Interviewer: The target is a HipA N-terminal subdomain 1 domain-containing protein, or possibly one domain of it: MIEKLKKKLWKVDGMDFIDNPSDSKGVFQLKYGKQLIGILTYEDSQWTFKYSDEFKTKKGLNPIIDFPDPDKVYINKQLWPFFASRIPSLNQPFQLRKINKANIKQDDSVGLLRLFGSETITNPFILLAL

The starting design is a 79-residue minibinder: QSFQELIRAYFEFRELYIIASEEKAFKQLKKVYQYIARRYEFYKKEGYDALDEDDKEILDFIYDTAKKYYDKAVAARNQ

Backbone model:
Amino acid sequence: MIEKLKKKLWKVDGMDFIDNPSDSKGVFQLKYGKQLIGILTYEDSQWTFKYSDEFKTKKGLNPIIDFPDPDKVYINKQLWPFFASRIPSLNQPFQLRKINKANIKQDDSVGLLRLFGSETITNPFILLAL
Amino acid sequence: QSFQELIRAYFEFRELYIIASEEKAFKQLKKVYQYIARRYEFYKKEGYDALDEDDKEILDFIYDTAKKYYDKAVAARNQ
């Protein structure tokens, strides 16, 4: 289901031609205000998500629906919908100019997430590329 | 309203659920859920057979998941 949602969203938003992650490496912090929620990593052609110790001990937040077990390390070849929704349509000339200026290829999902990952669809959650 | 808007509403729902213990977030979660539920009912009555099999599966998944977690959020508030 997650892959079907991502393909449907990416196809509609201009991501249809990028099915597979790039071979690059990336580390991202997911934050709510100043609170670290978890770490998203891309390495060895797979995505990994793990909750922070702070999230596991602090009350008041529900787990992310993609990651219902706070103690589990999540691994997937495809980027989960929670993060993938941050990448806009690449069909628009403005977006193409932005990725070209950043020297990011359209098939570089790690680079695209670095460029667009802090966009407002996921407020108040900040995705900080390291 | 496009099918894309329904999918984007579902992603917004997923983020609001994380902070649904906060009153403002819960109010918005309820509004987004009600939108998803209205769109689901519209498709079931008026356009379901015109959807391809992937879109039917996506529609059913979005509603079933949103209902499940909305009910959890309501139950948590009543405790």
């Amino acid at each position: 289901m997650i892959e079907k949602l991502k393909k449907k969203l990416w196809k509609v938003d201009g991501m249809d031609f990028i099915d597979n992650p790039s071979d690059s490496k990336g580390v991202f912090q997911l934050k709510y205000g100043k609170q670290l929620i978890g770490i998203l990593t891309y390495e060895d052609s797979q995505w990994t998500f793990k909750y922070s110790d702070e999230f596991k001990t602090k009350k008041g937040l529900n787990p992310i629906i993609d990651f219902p077990d706070p103690d589990k390390v999540y691994i997937n070849k495809q980027l989960w919908p929670f993060f993938a929704s941050r990448i806009p349509s690449l069909n628009q000339p403005f977006q193409l100019r932005k990725i070209n200026k950043a020297n990011i290829k359209q098939d570089d999902s790690v680079g695209l997430l670095r460029l667009f990952g802090s966009e407002t669809i996921t407020n108040p959650f900040i995705l900080l590329a390291l | 309203q496009s099918f894309q808007e329904l999918i984007r509403a579902y992603f917004e729902f997923r983020e609001l659920y994380i902070i649904a213990s906060e009153e403002k977030a819960f109010k918005q979660l309820k509004k987004v859920y009600q939108y998803i539920a209205r769109r689901y009912e519209f498709y079931k009555k008026e356009g379901y057979d015109a959807l391809d099999e992937d879109d039917k599966e996506i529609l059913d998944f979005i509603y079933d998941t949103a209902k499940k977690y909305y009910d959890k959020a309501v139950a948590a508030r009543n405790q």

Where do they meet?

Designer: The binder's first helix, the loop after it and its third helix cover a largely hydrophobic site. It includes the target's opening helix, its loop from Gly60 to Asp66, and Tyr32, Phe82 and Phe125. All structures and outcomes here are computed, not measured. Each round compares a change with the best design so far, called the reference.

Interviewer: Does glutamine in place of Ala20 weaken binding?

Designer: Yes, the prediction is far worse. Ala20, in the loop after the first helix, only grazes the target's Asn62, and the variant cannot be placed reliably on the target. So slight a contact explains little, though the loop may need a small residue.

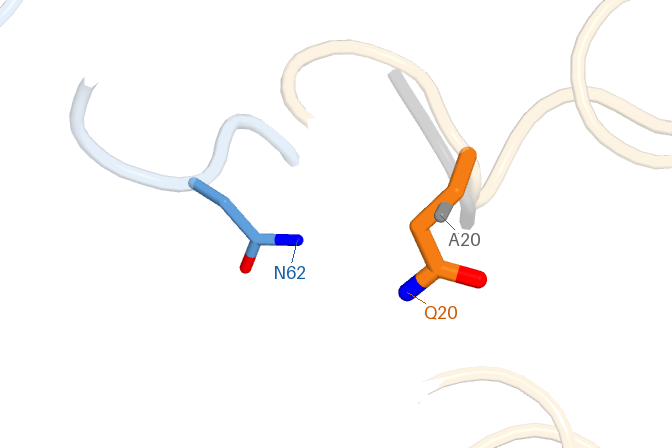
Binder Ala20 changed to glutamine near target Asn62, with the old side chain gray, the new one orange and target residues blue. Dashes in these pictures mark polar contacts in a single prediction; the discussion ignores those that don't recur across predictions.

Interviewer: With methionine in place of Tyr17, does the binder attach better?

Designer: No, it is predicted to attach less well. Tyr17, on the first helix, rests against the target's Asn62 and Ile65 and makes a backbone hydrogen bond to Asn62. Methionine yields no dependable arrangement, perhaps because a flexible chain cannot replace the ring's broad face.

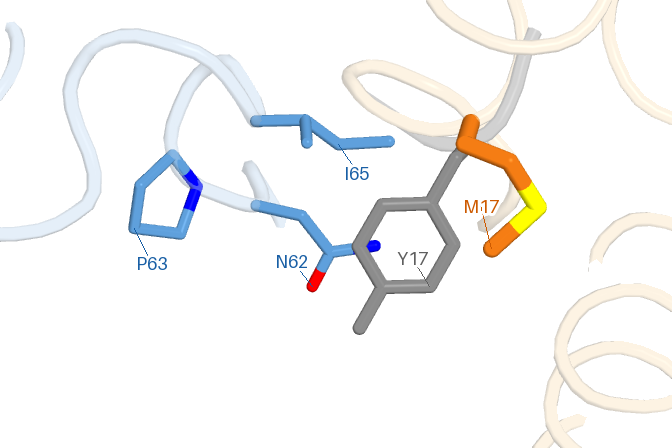
Binder Tyr17 changed to methionine, with target Asn62, Pro63 and Ile65.

Interviewer: Does proline in place of Glu15 make the binder stick better?

Designer: No, predicted binding is worse. Glu15 lies against the target's Phe82 and Phe125, while the proline variant's position is uncertain. Proline lacks the backbone hydrogen a helix needs, so it may distort the first helix.

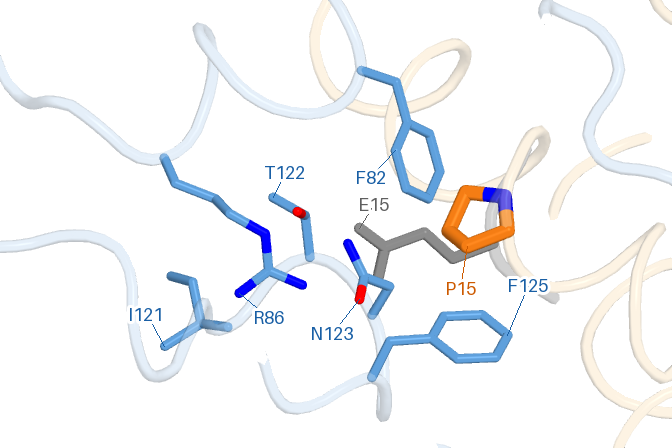
Binder Glu15 changed to proline, with target Phe82, Arg86, Asn123 and Phe125 among the residues shown.

Interviewer: How does the variant with lysine in place of Tyr17 compare?

Designer: It is predicted to bind far more weakly than the reference, and has no trustworthy placement. Like methionine, lysine removes the ring covering the target's Asn62 and Ile65. Adding a charge beside hydrophobic Ile65 may account for the larger loss.

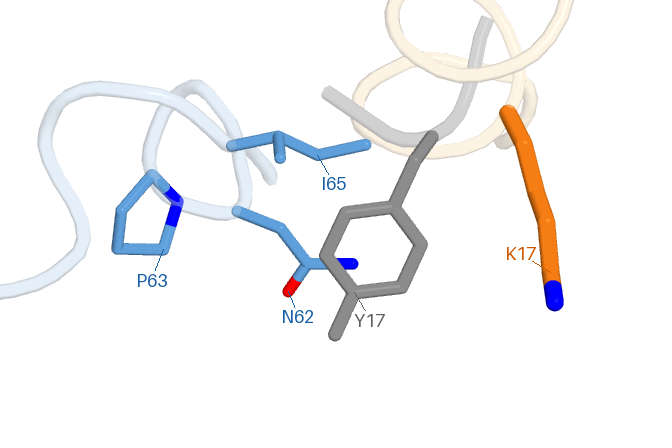
Binder Tyr17 changed to lysine, with target Asn62, Pro63 and Ile65.

Interviewer: Is histidine in place of Ile18 bad news for binding?

Designer: Yes, in the prediction it is. Ile18, on the first helix, nestles among the target's Ile64, Phe82 and Phe125, and its backbone hydrogen-bonds to that of Asn62. Histidine leaves the complex ill-defined, probably because a flat, polar ring suits this oily patch poorly.

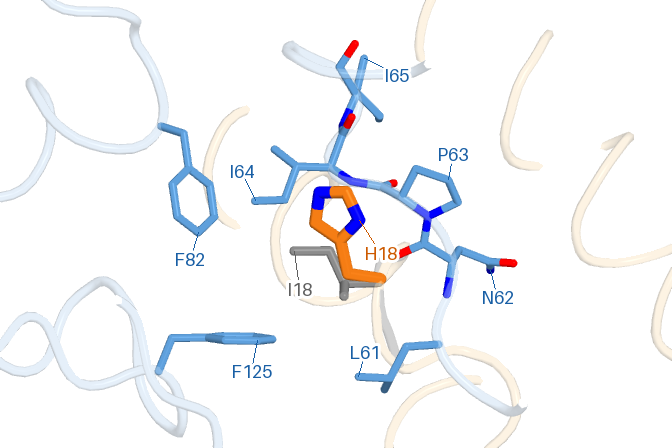
Binder Ile18 changed to histidine, overlaid on the earlier design's pose, with target residues including Asn62, Ile64, Phe82 and Phe125.

Interviewer: With leucine in place of Tyr69, does binding match, exceed or fall short of the reference?

Designer: Predicted binding falls short. Tyr69 reaches from the third helix to the target's Ile65, whereas the leucine variant has no clear position on the target. Leucine is hydrophobic but shorter, so reach or ring shape seems to matter.

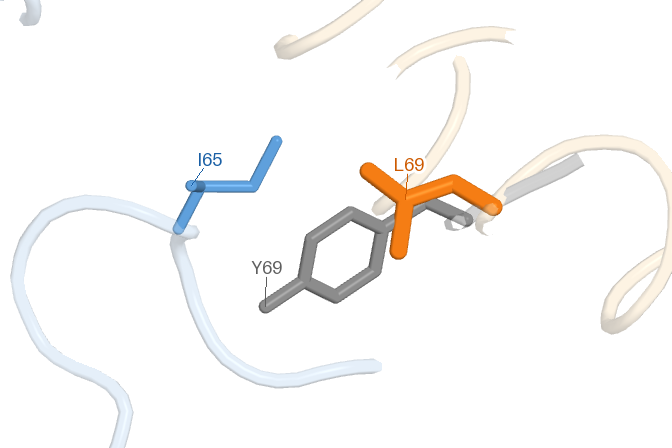
Binder Tyr69 changed to leucine, with target Ile65.

Interviewer: Does tryptophan in place of Glu22 weaken binding?

Designer: Yes, it is predicted to. Glu22, in the loop after the first helix, hydrogen-bonds to the target's Tyr32. The tryptophan variant cannot be placed with confidence, and losing that hydrogen-bond acceptor is a plausible cause.

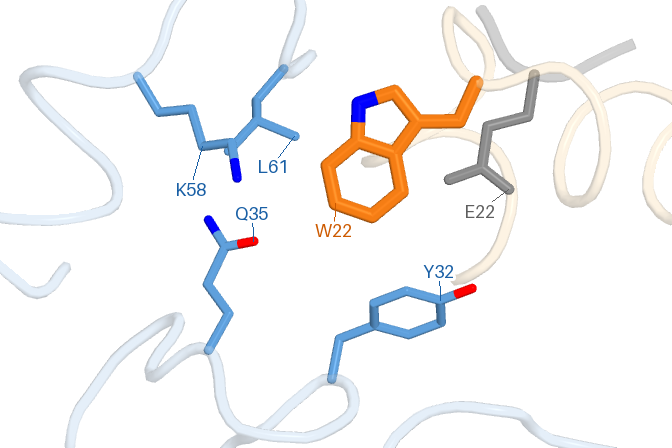
Binder Glu22 changed to tryptophan, with target Tyr32, Gln35, Lys58 and Leu61.

Interviewer: Does the binder attach better with serine in place of Gln4?

Designer: No, it is expected to attach about as before. Neither residue keeps a steady hold on the target from this early turn of the first helix. The binder's Asp54 and Ile58 stop packing against the target's Lys4, with no evident cost. The starting design remains the reference.

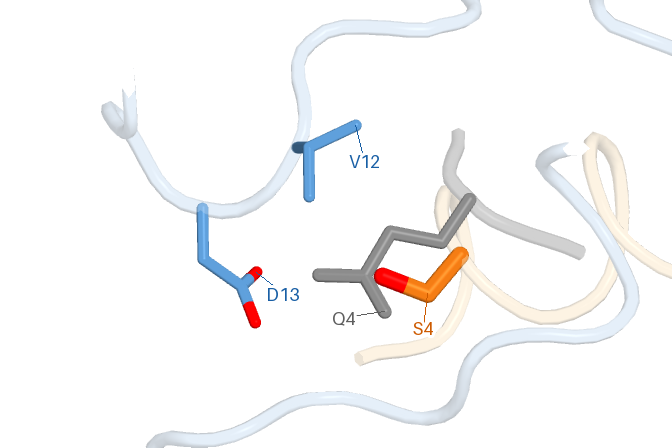
Binder Gln4 changed to serine, with target Val12 and Asp13.

Interviewer: Does leucine in place of Phe11 make it stick better?

Designer: Yes, predicted binding improves, and this becomes the reference. Phe11, midway along the first helix, touches the target's Leu9, Pro81 and Ser85; leucine keeps Leu9 and Ser85. The binder's Ile19 also loses the target's Leu61, and its Ile58 loses Leu5. Lost contacts don't explain a gain, but a smaller hydrophobic side chain may sit more comfortably here.

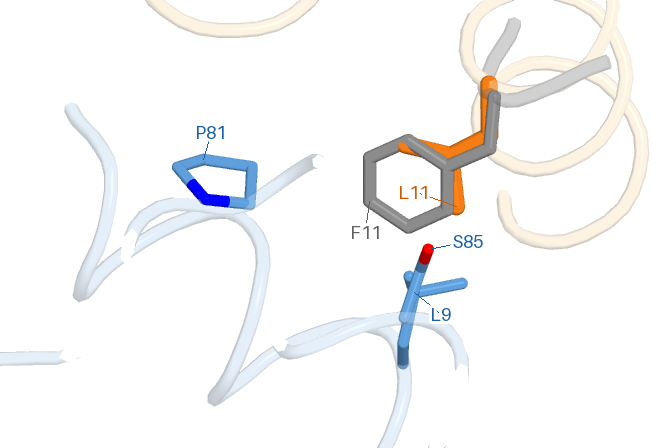
Binder Phe11 changed to leucine, with target Leu9, Pro81 and Ser85.

Interviewer: How does the variant with leucine in place of Tyr48 bind?

Designer: More tightly than the reference, by the prediction, so it is kept along with Leu11. Position 48, on the second helix, has no lasting target contact before or after. The binder's Ile19 regains the target's Leu61, which suggests an indirect effect, perhaps through the packing of the binder's helices.

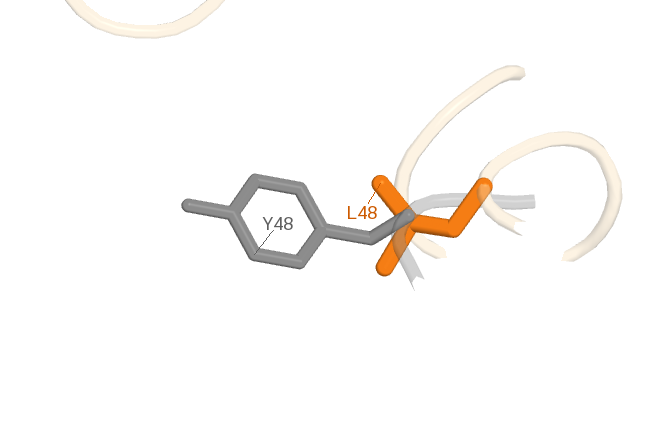
Binder Tyr48 changed to leucine, with no target residue close enough to show.

Interviewer: Is leucine in place of Glu22 bad news?

Designer: Yes, binding is predicted to suffer. The hydrogen bond to the target's Tyr32 gives way to a glancing touch, and packing gained between the binder's Leu11 and the target's Ser85 does not compensate. With tryptophan also losing, this position appears to need a polar partner for Tyr32.

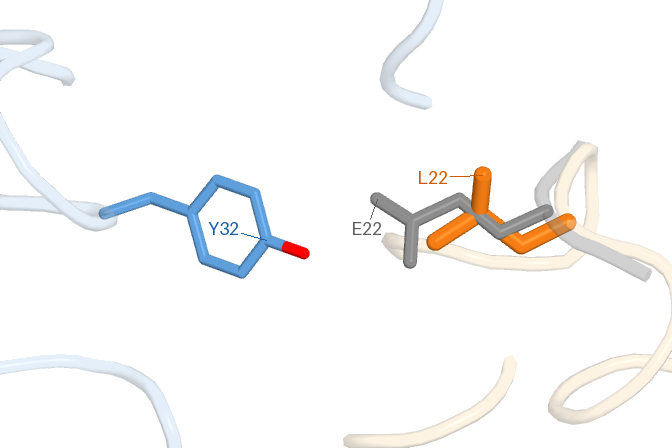
Binder Glu22 changed to leucine, with target Tyr32.

Interviewer: With lysine in place of Gln4, does binding match, exceed or fall short of the reference?

Designer: It falls short in the prediction. Gln4 just brushes the target's Lys11, and lysine puts a second positive charge near it. Since uncharged serine is tolerated, repulsion is the likely cause.

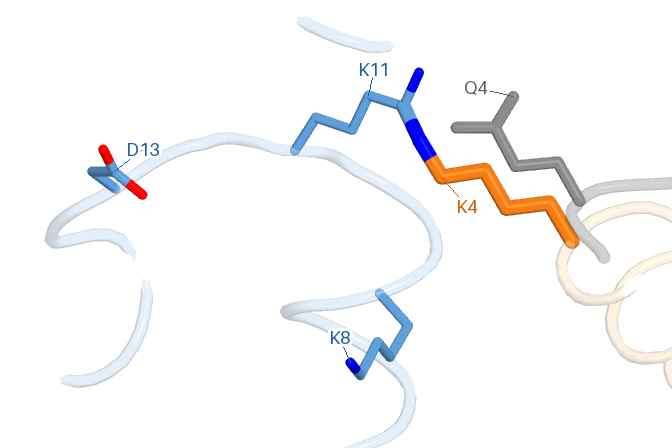
Binder Gln4 changed to lysine, with target Lys8, Lys11 and Asp13.

Interviewer: Does arginine in place of Tyr69 weaken binding?

Designer: Yes, predicted binding is far weaker. The ring against the target's Ile65 is gone, and no reliable complex emerges. Arginine has the length leucine lacks, but its charged tip is probably a poor neighbor for isoleucine. Both results point toward an aromatic residue.

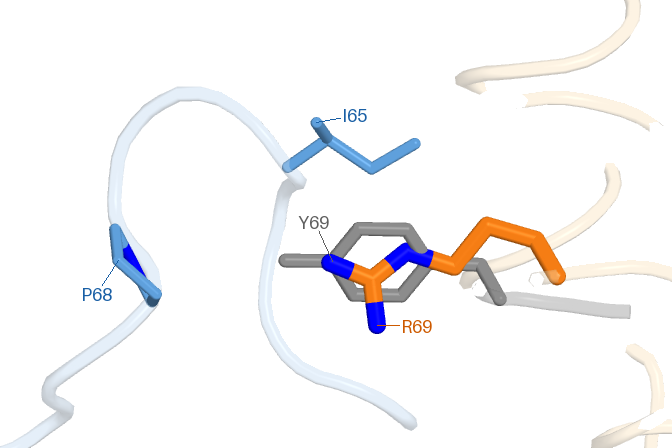
Binder Tyr69 changed to arginine, with target Ile65 and Pro68.

Interviewer: With glutamine in place of Arg14, does the binder attach better?

Designer: Yes, it is predicted to, and the change joins Leu11 and Leu48 in the reference. Arg14, on the first helix, lies against the target's Ile65 and forms a salt bridge with Asp66. Glutamine keeps that packing and hydrogen-bonds to Asp66 instead, so a shorter, neutral side chain may fit better beside Ile65.

Other contacts shift too, which clouds the cause. The binder's Gln4 gains a hydrogen bond to the backbone of the target's Lys8, and its Glu57 settles against Lys4. Its Leu11 trades the target's Leu9 for Pro81, and its Ile19 lets go of Leu61.

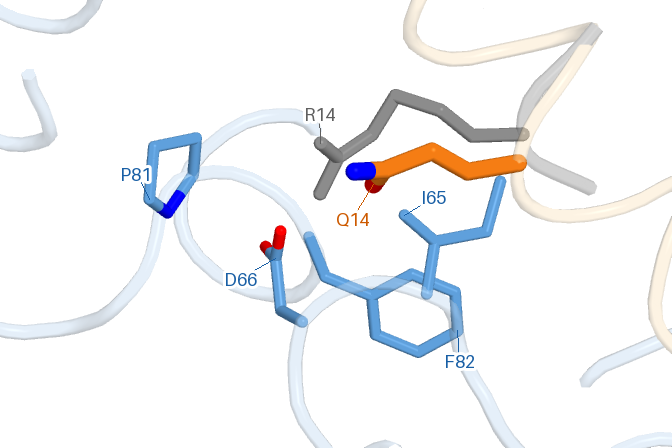
Binder Arg14 changed to glutamine, with target Ile65, Asp66, Pro81 and Phe82.

Interviewer: Does arginine in place of Glu12 make it stick better?

Designer: No, predicted binding stays roughly where it is. Although on the first helix, neither residue consistently meets the target, which may be why reversing the charge is tolerated. The binder's Arg8 picks up the target's Leu9, without clear benefit.

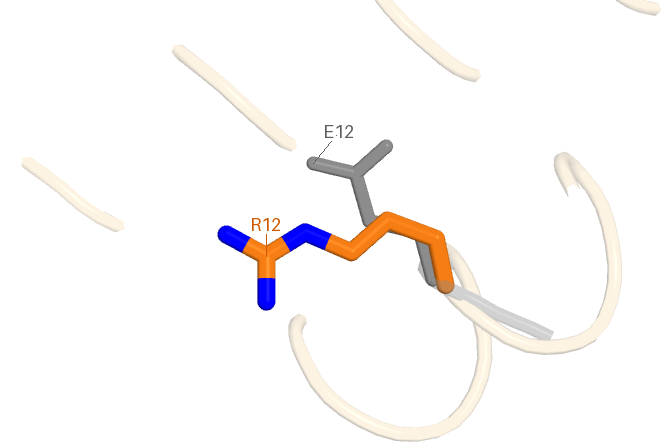
Binder Glu12 changed to arginine, with no target residue close enough to show.

Interviewer: How does the variant with tryptophan in place of Phe42 bind?

Designer: Much as the reference does, according to the prediction. Both rings lie on the second helix, clear of the target. Again the binder's Arg8 reaches the target's Leu9 to little effect.

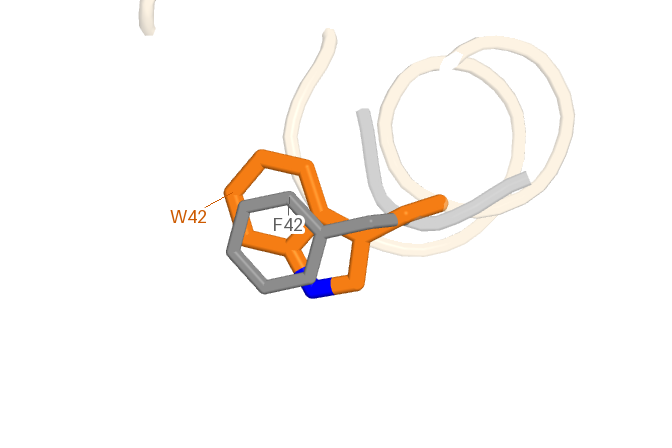
Binder Phe42 changed to tryptophan, with no target residue close enough to show.

Interviewer: Is glutamate in place of Asp49 bad news?

Designer: No, the prediction is neither good nor bad. This second-helix position keeps its negative charge, and neither side chain engages the target.

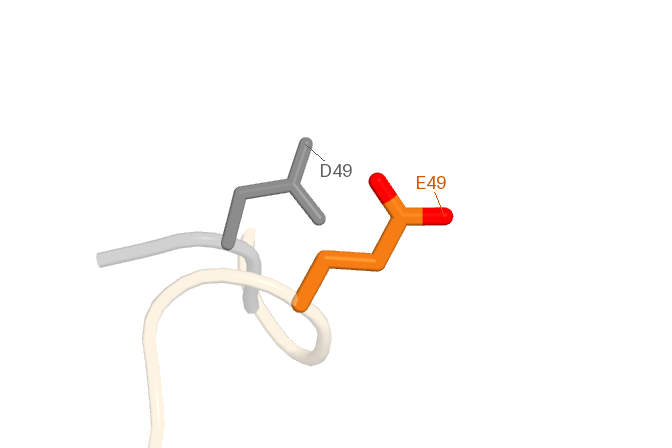
Binder Asp49 changed to glutamate, with no target residue close enough to show.

Interviewer: With serine in place of Ala37, does binding match, exceed or fall short of the reference?

Designer: Predicted binding about matches it, so the reference stands. Serine adds only a hydroxyl on the second helix, and like alanine it makes no stable target contact.

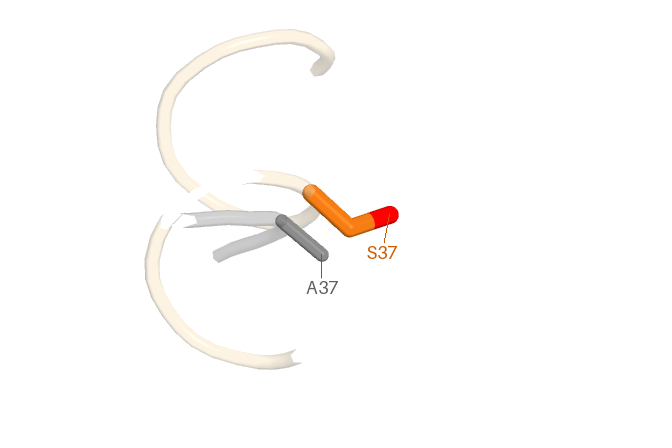
Binder Ala37 changed to serine, with no target residue close enough to show.

Interviewer: Which design comes out best overall?

Designer: The one with leucine in place of Phe11, glutamine in place of Arg14 and leucine in place of Tyr48. It is predicted to bind far better than the start, with a confidently modelled interface. Its sequence is: QSFQELIRAYLEFQELYIIASEEKAFKQLKKVYQYIARRYEFYKKEGLDALDEDDKEILDFIYDTAKKYYDKAVAARNQ

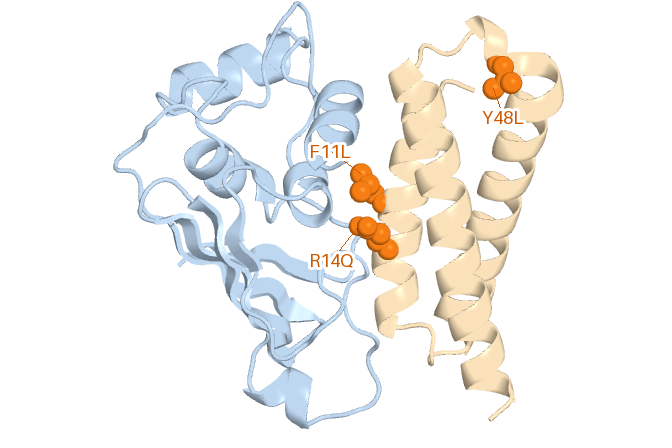
The final complex, with the target pale blue, the binder pale orange and the side chains that differ from the start as orange spheres.

Interviewer: What does this target want from a binder?

Designer: The predictions favor a hydrophobic center with polar partners around it. The binder's Ile18 fills the patch formed by the target's Leu61, Ile64, Phe82 and Phe125, while its Tyr17 and Tyr69 lay aromatic rings on Ile65. Leucine is preferred to phenylalanine at binder position 11, and glutamine to arginine at 14, opposite the target's Asp66. At the edge, the binder's Glu22 supplies a hydrogen bond to Tyr32, and in the final model its Glu15 pairs with the target's Arg86 and Asn123.

The binder's acidic Asp52, Asp54, Asp55 and Glu57 meet the target's Lys4 and Lys8, with the binder's Ile7 and Ile58 packing on the same helix, though no round changes these. Away from the site, leucine is favored over tyrosine at binder position 48, while the changes at 12, 37, 42 and 49 matter little.

The predictions argue against giving up the rings at binder positions 17 and 69, above all for a positive charge. They also disfavor lysine at 4, proline at 15, histidine at 18, glutamine at 20 and hydrophobic replacements for Glu22.